# Fitting a minibinder to the RTF1 Plus3 domain

The surface this binder covers is built mostly from beta strands, edged by loops and short stretches of helix, with oily and charged side chains lying close together. It belongs to the Plus3 domain of human RNA polymerase-associated protein RTF1 homolog.

Target sequence: VSLPEELNRVRLSRHKLERWCHMPFFAKTVTGCFVRIGIGNHNSKPVYRVAEITGVVETAKVYQLGGTRTNKGLQLRHGNDQRVFRLEFVSNQEFTESEFMKWKEAMFSAGMQLPTLDEINKKELSIKEALN

Starting binder, 64 residues: QLSEAELDRFISWFFRNVDFDADDVVDFLGYDVDADASSPEQRRRQEAFNAFFQRAVRRFLAEQ

Computed backbone of the complex, before any changes:
Amino acid sequence: VSLPEELNRVRLSRHKLERWCHMPFFAKTVTGCFVRIGIGNHNSKPVYRVAEITGVVETAKVYQLGGTRTNKGLQLRHGNDQRVFRLEFVSNQEFTESEFMKWKEAMFSAGMQLPTLDEINKKELSIKEALN
Amino acid sequence: QLSEAELDRFISWFFRNVDFDADDVVDFLGYDVDADASSPEQRRRQEAFNAFFQRAVRRFLAEQ
């Protein structure tokens, strides 16, 4: 991939994760997708990063997610860094160009290849099939 | 307070070192990261999340 809109095709919003988190194939469906994860606020500006979903795990406690409760968390990867985030920290908005570029830099620094457009197309199709 | 380079290092450190399940996550349960906090309850949750973030920043800086 070379453009943020290409990766946004396999981006999952918090609203989608809320709707899907109780489905029997949730982990398989969302693994390999991407999220815009909220890290915090710096100088009164929100900080987000692009991250790949590498797995789904159970959190220690059940927590509120929109209109539902869940104990699922996402194992997220950004370059060489990986950790679990609750679904509530996923943004509903698309990646920005700056966030995409920082992710590419993190991937290059980690010696990792970016997903190909073919891999993106295949994942996008698999998501559509899982919803049917 | 943090430069862009320090912010990038902080975020990498944050991914490796902060455990939302171990500490203060309950205080901002239901926080909306998209900053669409129009209600008093959402503002309180955002404030709790910001306080948690600032504690993480202070820990990062102390470990430098």
């Amino acid at each position: 991939v070379s453009l943020p809109e290409e990766l946004n095709r396999v981006r999952l919003s918090r609203h989608k994760l809320e709707r899907w988190c109780h489905m029997p194939f949730f982990a398989k469906t969302v693994t390999g997708c991407f999220v815009r994860i909220g890290i915090g606020n710096h100088n009164s500006k929100p900080v987000y990063r692009v991250a790949e979903i590498t797995g789904v795990v159970e959190t220690a406690k059940v927590y509120q997610l929109g209109g539902t409760r869940t104990n699922k968390g996402l194992q997220l990867r950004h370059g060489n860094d990986q950790r679990v985030f609750r679904l509530e920290f996923v943004s509903n908005q698309e990646f920005t160009e700056s966030e995409f570029m920082k992710w590419k830099e993190a991937m290059f620094s980690a010696g990792m290849q970016l997903p190909t457009l073919d891999e993106i197309n295949k994942k996008e199709l698999s998501i559509k099939e899982a919803l049917n | 307070q943090l430069s862009e380079a320090e912010l990038d290092r902080f975020i990498s450190w944050f991914f490796r070192n902060v455990d939302f399940d171990a500490d203060d996550v309950v205080d901002f349960l239901g926080y909306d990261v998209d900053a669409d906090a129009s209600s008093p309850e959402q503002r309180r949750r955002q404030e709790a999340f910001n306080a948690f973030f600032q504690r993480a920043v202070r820990r990062f800086l102390a470990e430098q």

Every structure and effect on binding here is computed, not measured. Each variant is made from the best design so far, the current lead, and compared with it. The starting binder, which cannot be placed on the target with confidence, is the first to hold that role.

## 1. L29E, V33I and F49W

Together, L29E, V33I and F49W leave predicted binding about the same. They put a charge at loop position 29, a slightly larger side chain at loop position 33 and a bigger ring in the binder's third helix. Neither design settles into a reliable pose, so there are no contacts to compare, and the starting binder stays.

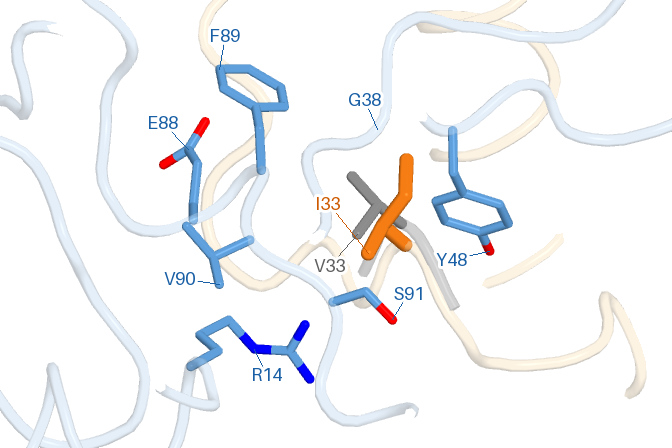
Binder change V33I, with the old side chain in gray, the new one in orange and target residues, including Y48 and F89, in blue. Here and below, any dashes link polar atoms that lie close in one sampled model; the text follows the consensus of the predictions, so the two can differ.

## 2. L2E, F14M, V18E and D19E

The combination of L2E, F14M, V18E and D19E is predicted to diminish binding. Two oily loop residues become acidic, an existing acid grows longer, and helix 1 loses an aromatic ring. With the binder's placement still uncertain, the cause cannot be traced. All four changes are dropped.

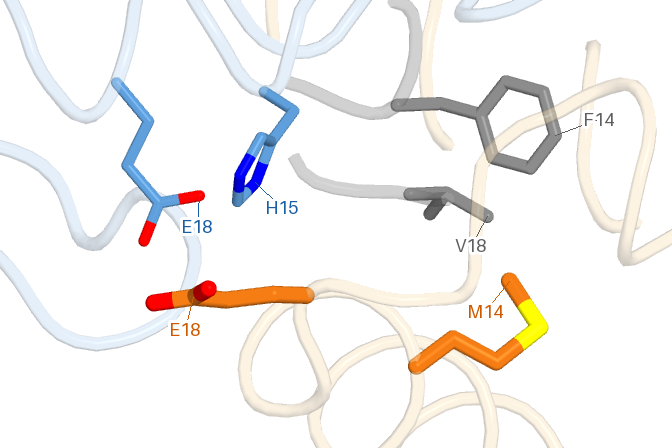
Binder changes V18E and F14M with target H15 and E18, the old binder laid onto the new pose.

## 3. D8Y

With D8Y, predicted binding falls. A small, negatively charged side chain in helix 1 gives way to a large neutral ring, but no trustworthy pose shows what either touches. The current lead keeps D8.

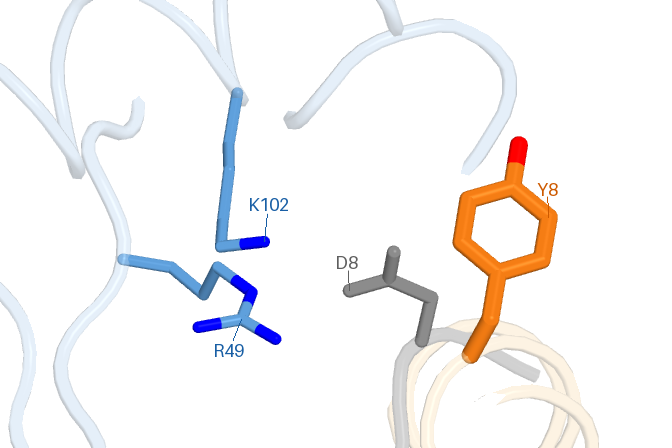
Binder change D8Y with target R49 and K102.

## 4. L29E

On its own, L29E is predicted to boost binding slightly. The binder now takes a definite position, in which loop residue E29 hydrogen bonds to the backbone of target Q64. Glutamate can accept such a bond and a leucine side chain cannot, which may help anchor the loop. The same change brings no net gain in variant 1, so its small benefit seems to depend on the rest of the sequence. This variant becomes the current lead.

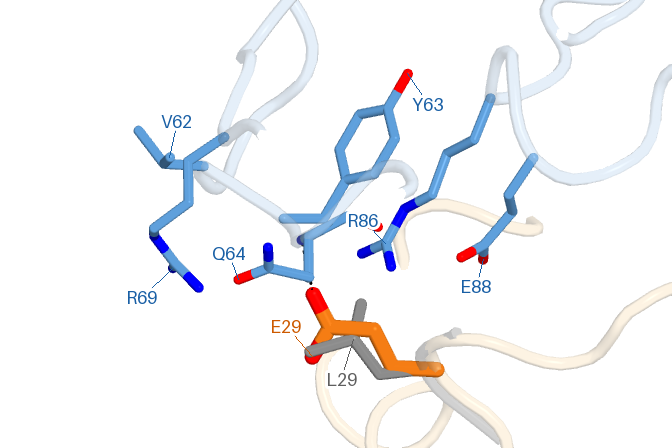
Binder change L29E with target residues including Y63, Q64 and R69.

## 5. N17W, E29N and Y31S

Introducing N17W, E29N and Y31S diminishes predicted binding, and the pose becomes uncertain again. In the current lead, binder N17 only grazes target R83, while E29 bonds to target Q64 and Y31 rests against target F89. Shortening both loop side chains plausibly removes two footholds, though the bulky tryptophan in helix 1 could also be responsible. None is kept.

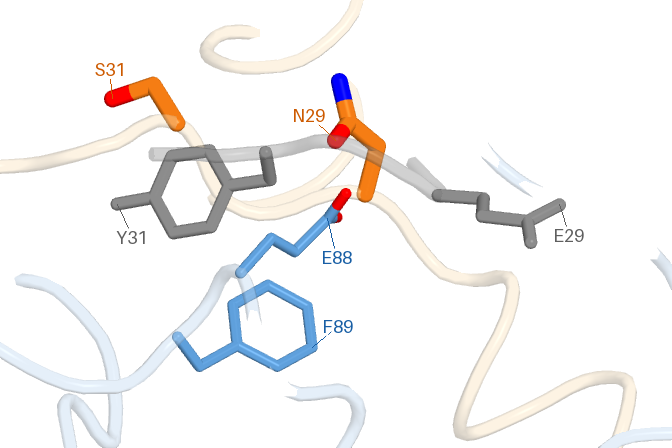
Binder changes E29N and Y31S with target E88 and F89, the old binder laid onto the new pose.

## 6. I11V, F20P, V26D and F49Y

The set I11V, F20P, V26D and F49Y is predicted to boost binding greatly. In helix 2, V26 has no lasting partner, whereas D26 forms a salt bridge with target K61. In helix 3, Y49 keeps phenylalanine's packing against target I39, G40 and F89, and its hydroxyl adds a hydrogen bond to the I39 backbone.

The other changes redistribute packing. Binder position 11 trades target V47 for I39 while staying against R49, and loop position 20 moves from target F85 and F89 to R83 and V84. The new polar bonds are an appealing explanation, but no single change can be credited. All four enter the current lead.

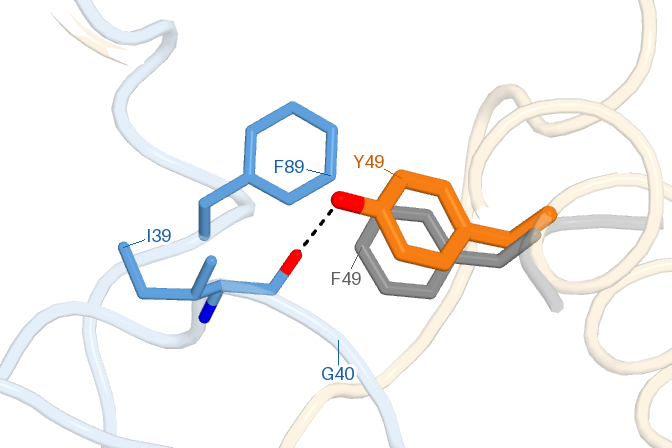
Binder change F49Y with target I39, G40 and F89.

## 7. F15W, D24G, V33I and D36E

Combining F15W, D24G, V33I and D36E sharply diminishes predicted binding. In helix 1, W15 reaches more of the target than F15, adding I37, I39, L76 and R77, while binder I33 loses packing against target Y48 and S91. Binder positions 24 and 36 have no consistent target partner before or after.

These contacts do not account for so large a drop. One possibility is that glycine, with its flexible backbone, destabilizes helix 2. The variant is set aside.

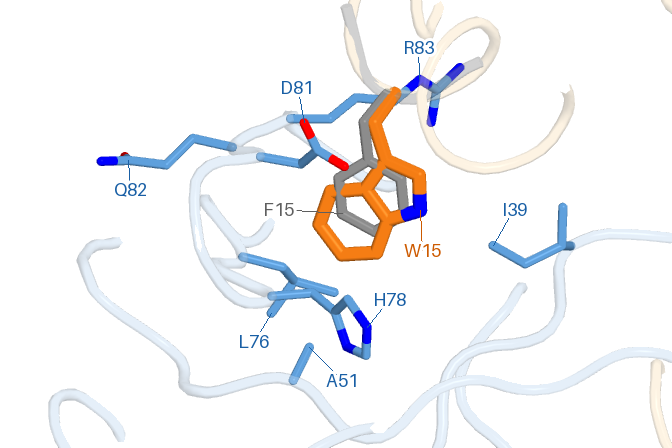
Binder change F15W with target residues including I39, L76 and H78.

## 8. F15W

Alone, F15W leaves predicted binding essentially unchanged. Like phenylalanine, the tryptophan lies against target H78, D81, Q82, R83 and F85, and here it also reaches I37, I39, R49 and A51. Its backbone bonds to target R83, but binder F14 loses its packing on that residue and binder P20 leaves target V84.

Gains and losses may cancel. Tryptophan by itself evidently does not explain variant 7, and the current lead retains F15.

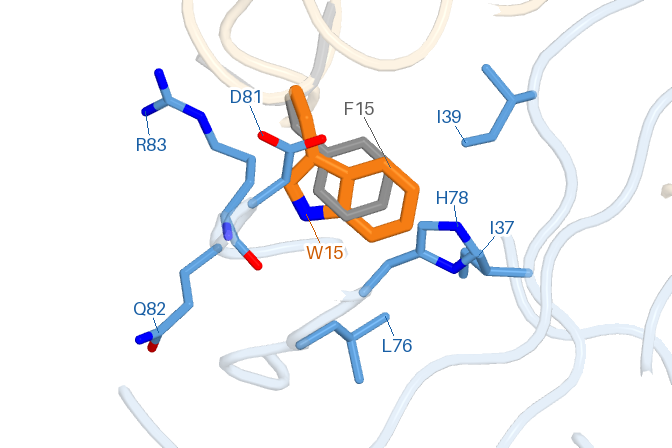
Binder change F15W with target residues including I37, I39 and R83.

## 9. F15W, V33I, S39T and Q46A

For F15W, V33I, S39T and Q46A, the prediction is slightly diminished binding. W15 again spreads across the target's strands, and I33 gives up target S91. Binder position 39 stays clear of the interface, while Q46A removes a faint touch on target N41. Nearby in helix 3, N50 loses its hydrogen bond to that same residue. Such small losses may add up, and the current lead stands.

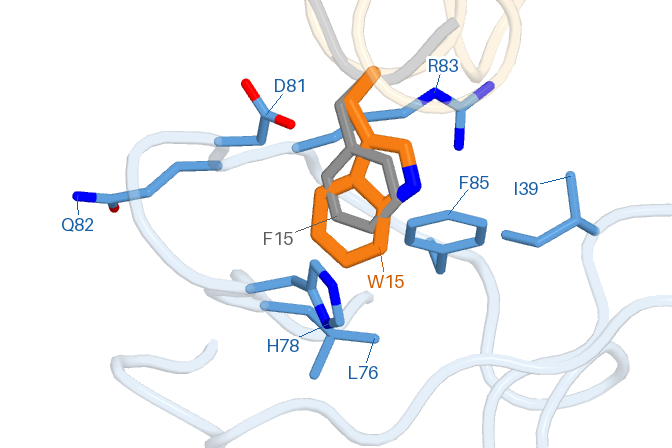
Binder change F15W with target residues including L76, H78 and F85.

## 10. Y49S

Y49S is predicted to diminish binding. The binder's tyrosine covers target I39, G40 and F89 and bonds to the I39 backbone, and serine maintains none of this. Both carry a hydroxyl, so the ring's reach and surface probably matter. Because glycine has no side chain, target G40 offers a stretch of backbone on which a flat ring can lie. Y49 stays.

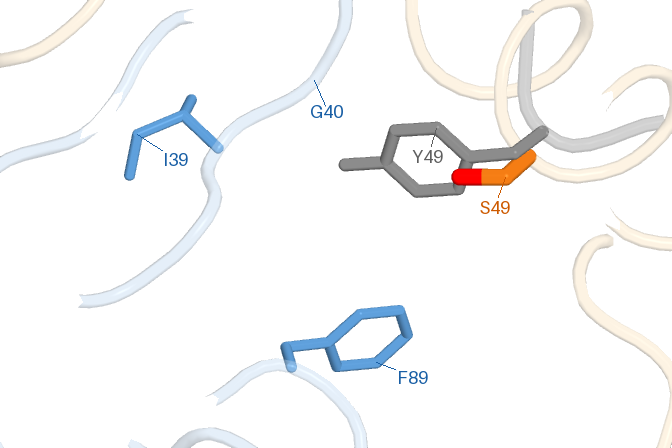
Binder change Y49S with target I39, G40 and F89.

## 11. D8Y

Made in the current lead, D8Y causes a large fall in predicted binding. Unlike in variant 3, there are contacts to read: binder D8 forms salt bridges with target R49 and K102. Tyrosine still touches K102 and hydrogen bonds to it, but cannot balance either positive charge. The lost charge pairing is the likely cause, consistent with the earlier result, and D8 is retained.

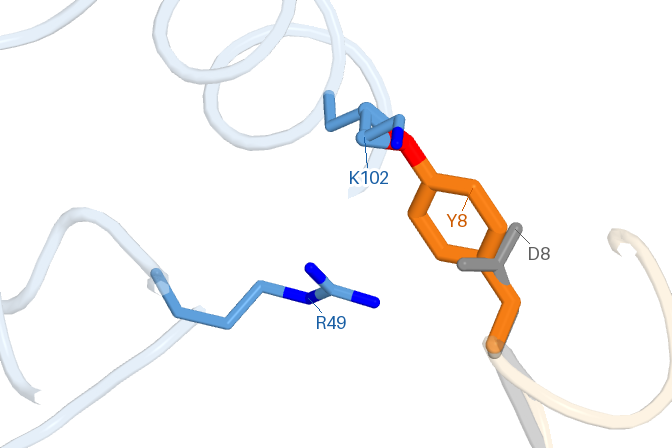
Binder change D8Y beside target R49 and K102.

## 12. F15W, V33I and A37P

Together, F15W, V33I and A37P are predicted to boost binding. W15 extends onto target I37, I39, L76 and R77. I33 keeps the backbone bond to target Y48, though its packing narrows to F89. Elsewhere, binder D26 gains a salt bridge with target R86, and binder D34 settles against target N92.

P37 makes no lasting target contact, but proline restricts backbone motion and may steady its loop. Its contribution is not isolated, and all three changes pass into the current lead.

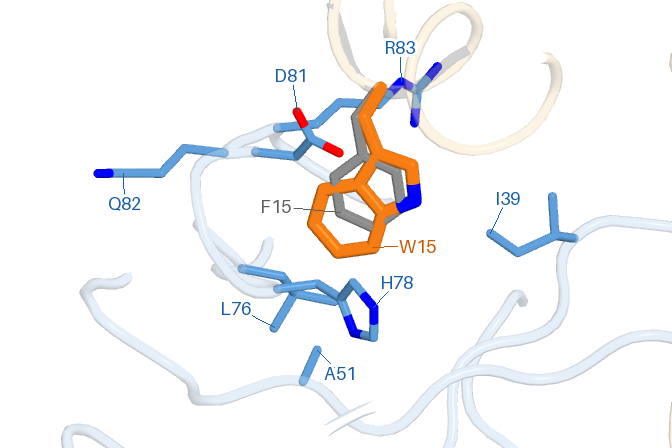
Binder change F15W with target residues including I39, A51 and L76.

## 13. I33P

Predicted binding after I33P is weaker. The loop residue still touches target F89 and keeps its backbone bond to target Y48, so its own contacts do not explain the result. Farther away, binder F14 loses target R83 and F85, and binder W15 also loses R83. A rigid proline here may shift how the whole binder sits. I33 remains.

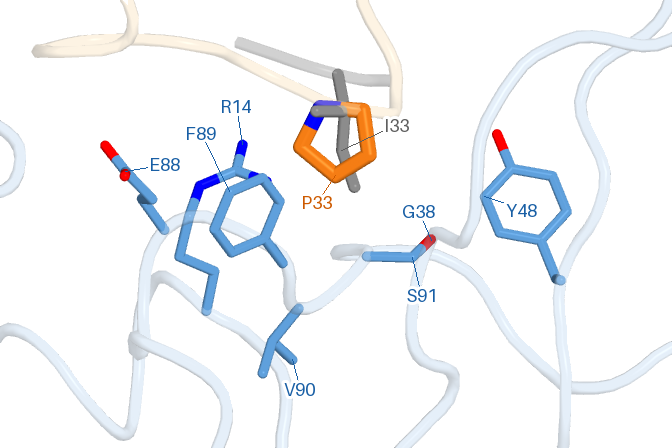
Binder change I33P with target residues including G38, Y48 and F89.

## 14. Y31L, D36E and F60W

Y31L, D36E and F60W make no appreciable difference to predicted binding. Binder Y31 only brushes target E88 in the current lead, and L31 instead bonds to target R14 through its backbone. Binder positions 36 and 60 stay off the interface, which may be why they tolerate change. Since D36E appears harmless here, suspicion for variant 7 falls more on D24G, without proving it. The current lead is unchanged.

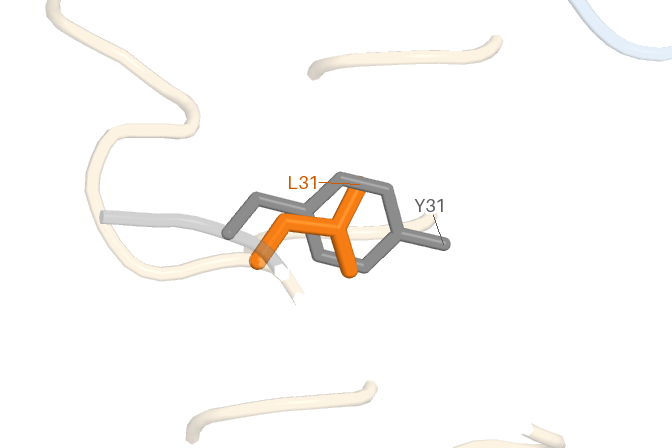
Binder change Y31L, with no target residue close enough to be drawn.

## 15. W15F

The reversal W15F is predicted to diminish binding. Phenylalanine holds on to target H78, D81, Q82, R83 and F85 but no longer reaches I37, I39, L76 or R77. This single change shows that tryptophan helps in the current lead, although it is neutral in variant 8. Its broader packing seems to pay off only in the right setting, here with I33 and P37 present. W15 is kept.

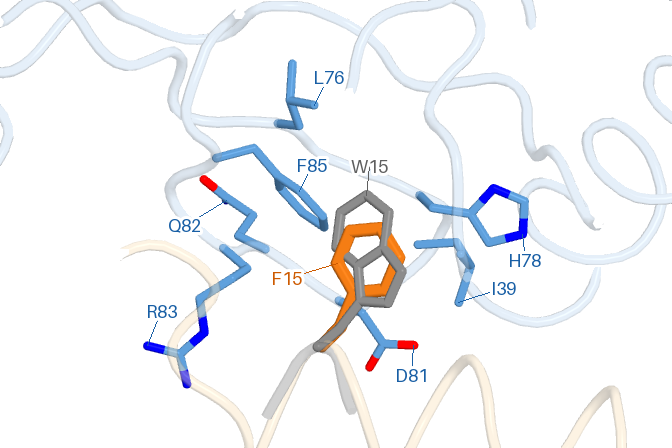
Binder change W15F with target residues including I39, L76 and F85.

## What this target wants

The best design is variant 12, predicted to bind far better than the start and with a confidently modelled interface. It carries I11V, F15W, F20P, V26D, L29E, V33I, A37P and F49Y.

Final sequence: QLSEAELDRFVSWFWRNVDPDADDVDDFEGYDIDADPSSPEQRRRQEAYNAFFQRAVRRFLAEQ

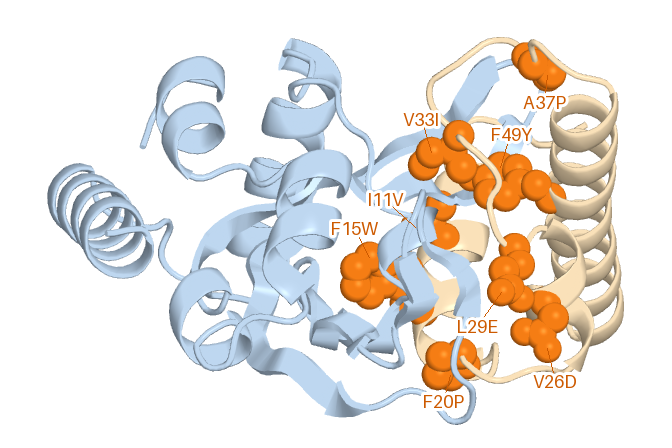
The final complex, with the target in pale blue, the binder in pale orange and side chains that differ from the start as orange spheres.

The predictions favor large aromatic side chains at two binder positions: tryptophan at 15, spanning the target's strands from I37 to F85, and tyrosine at 49, over target G40 and F89. Binder V11, F14, F28, I33 and F53 complete the oily packing.

Around that packing, they favor acids facing the target's positive charges. Binder D8, paired with target R49 and K102, has the strongest support. Binder D26 meets target K61 and R86, while binder E29 reaches target R69 and the Q64 backbone. In the following loop, the preferred combination is I33 with P37, the setting in which W15 helps.

The predictions argue against replacing the acid at binder position 8 with a neutral ring, shrinking 49 to serine or placing proline at 33, and more tentatively against glycine in helix 2.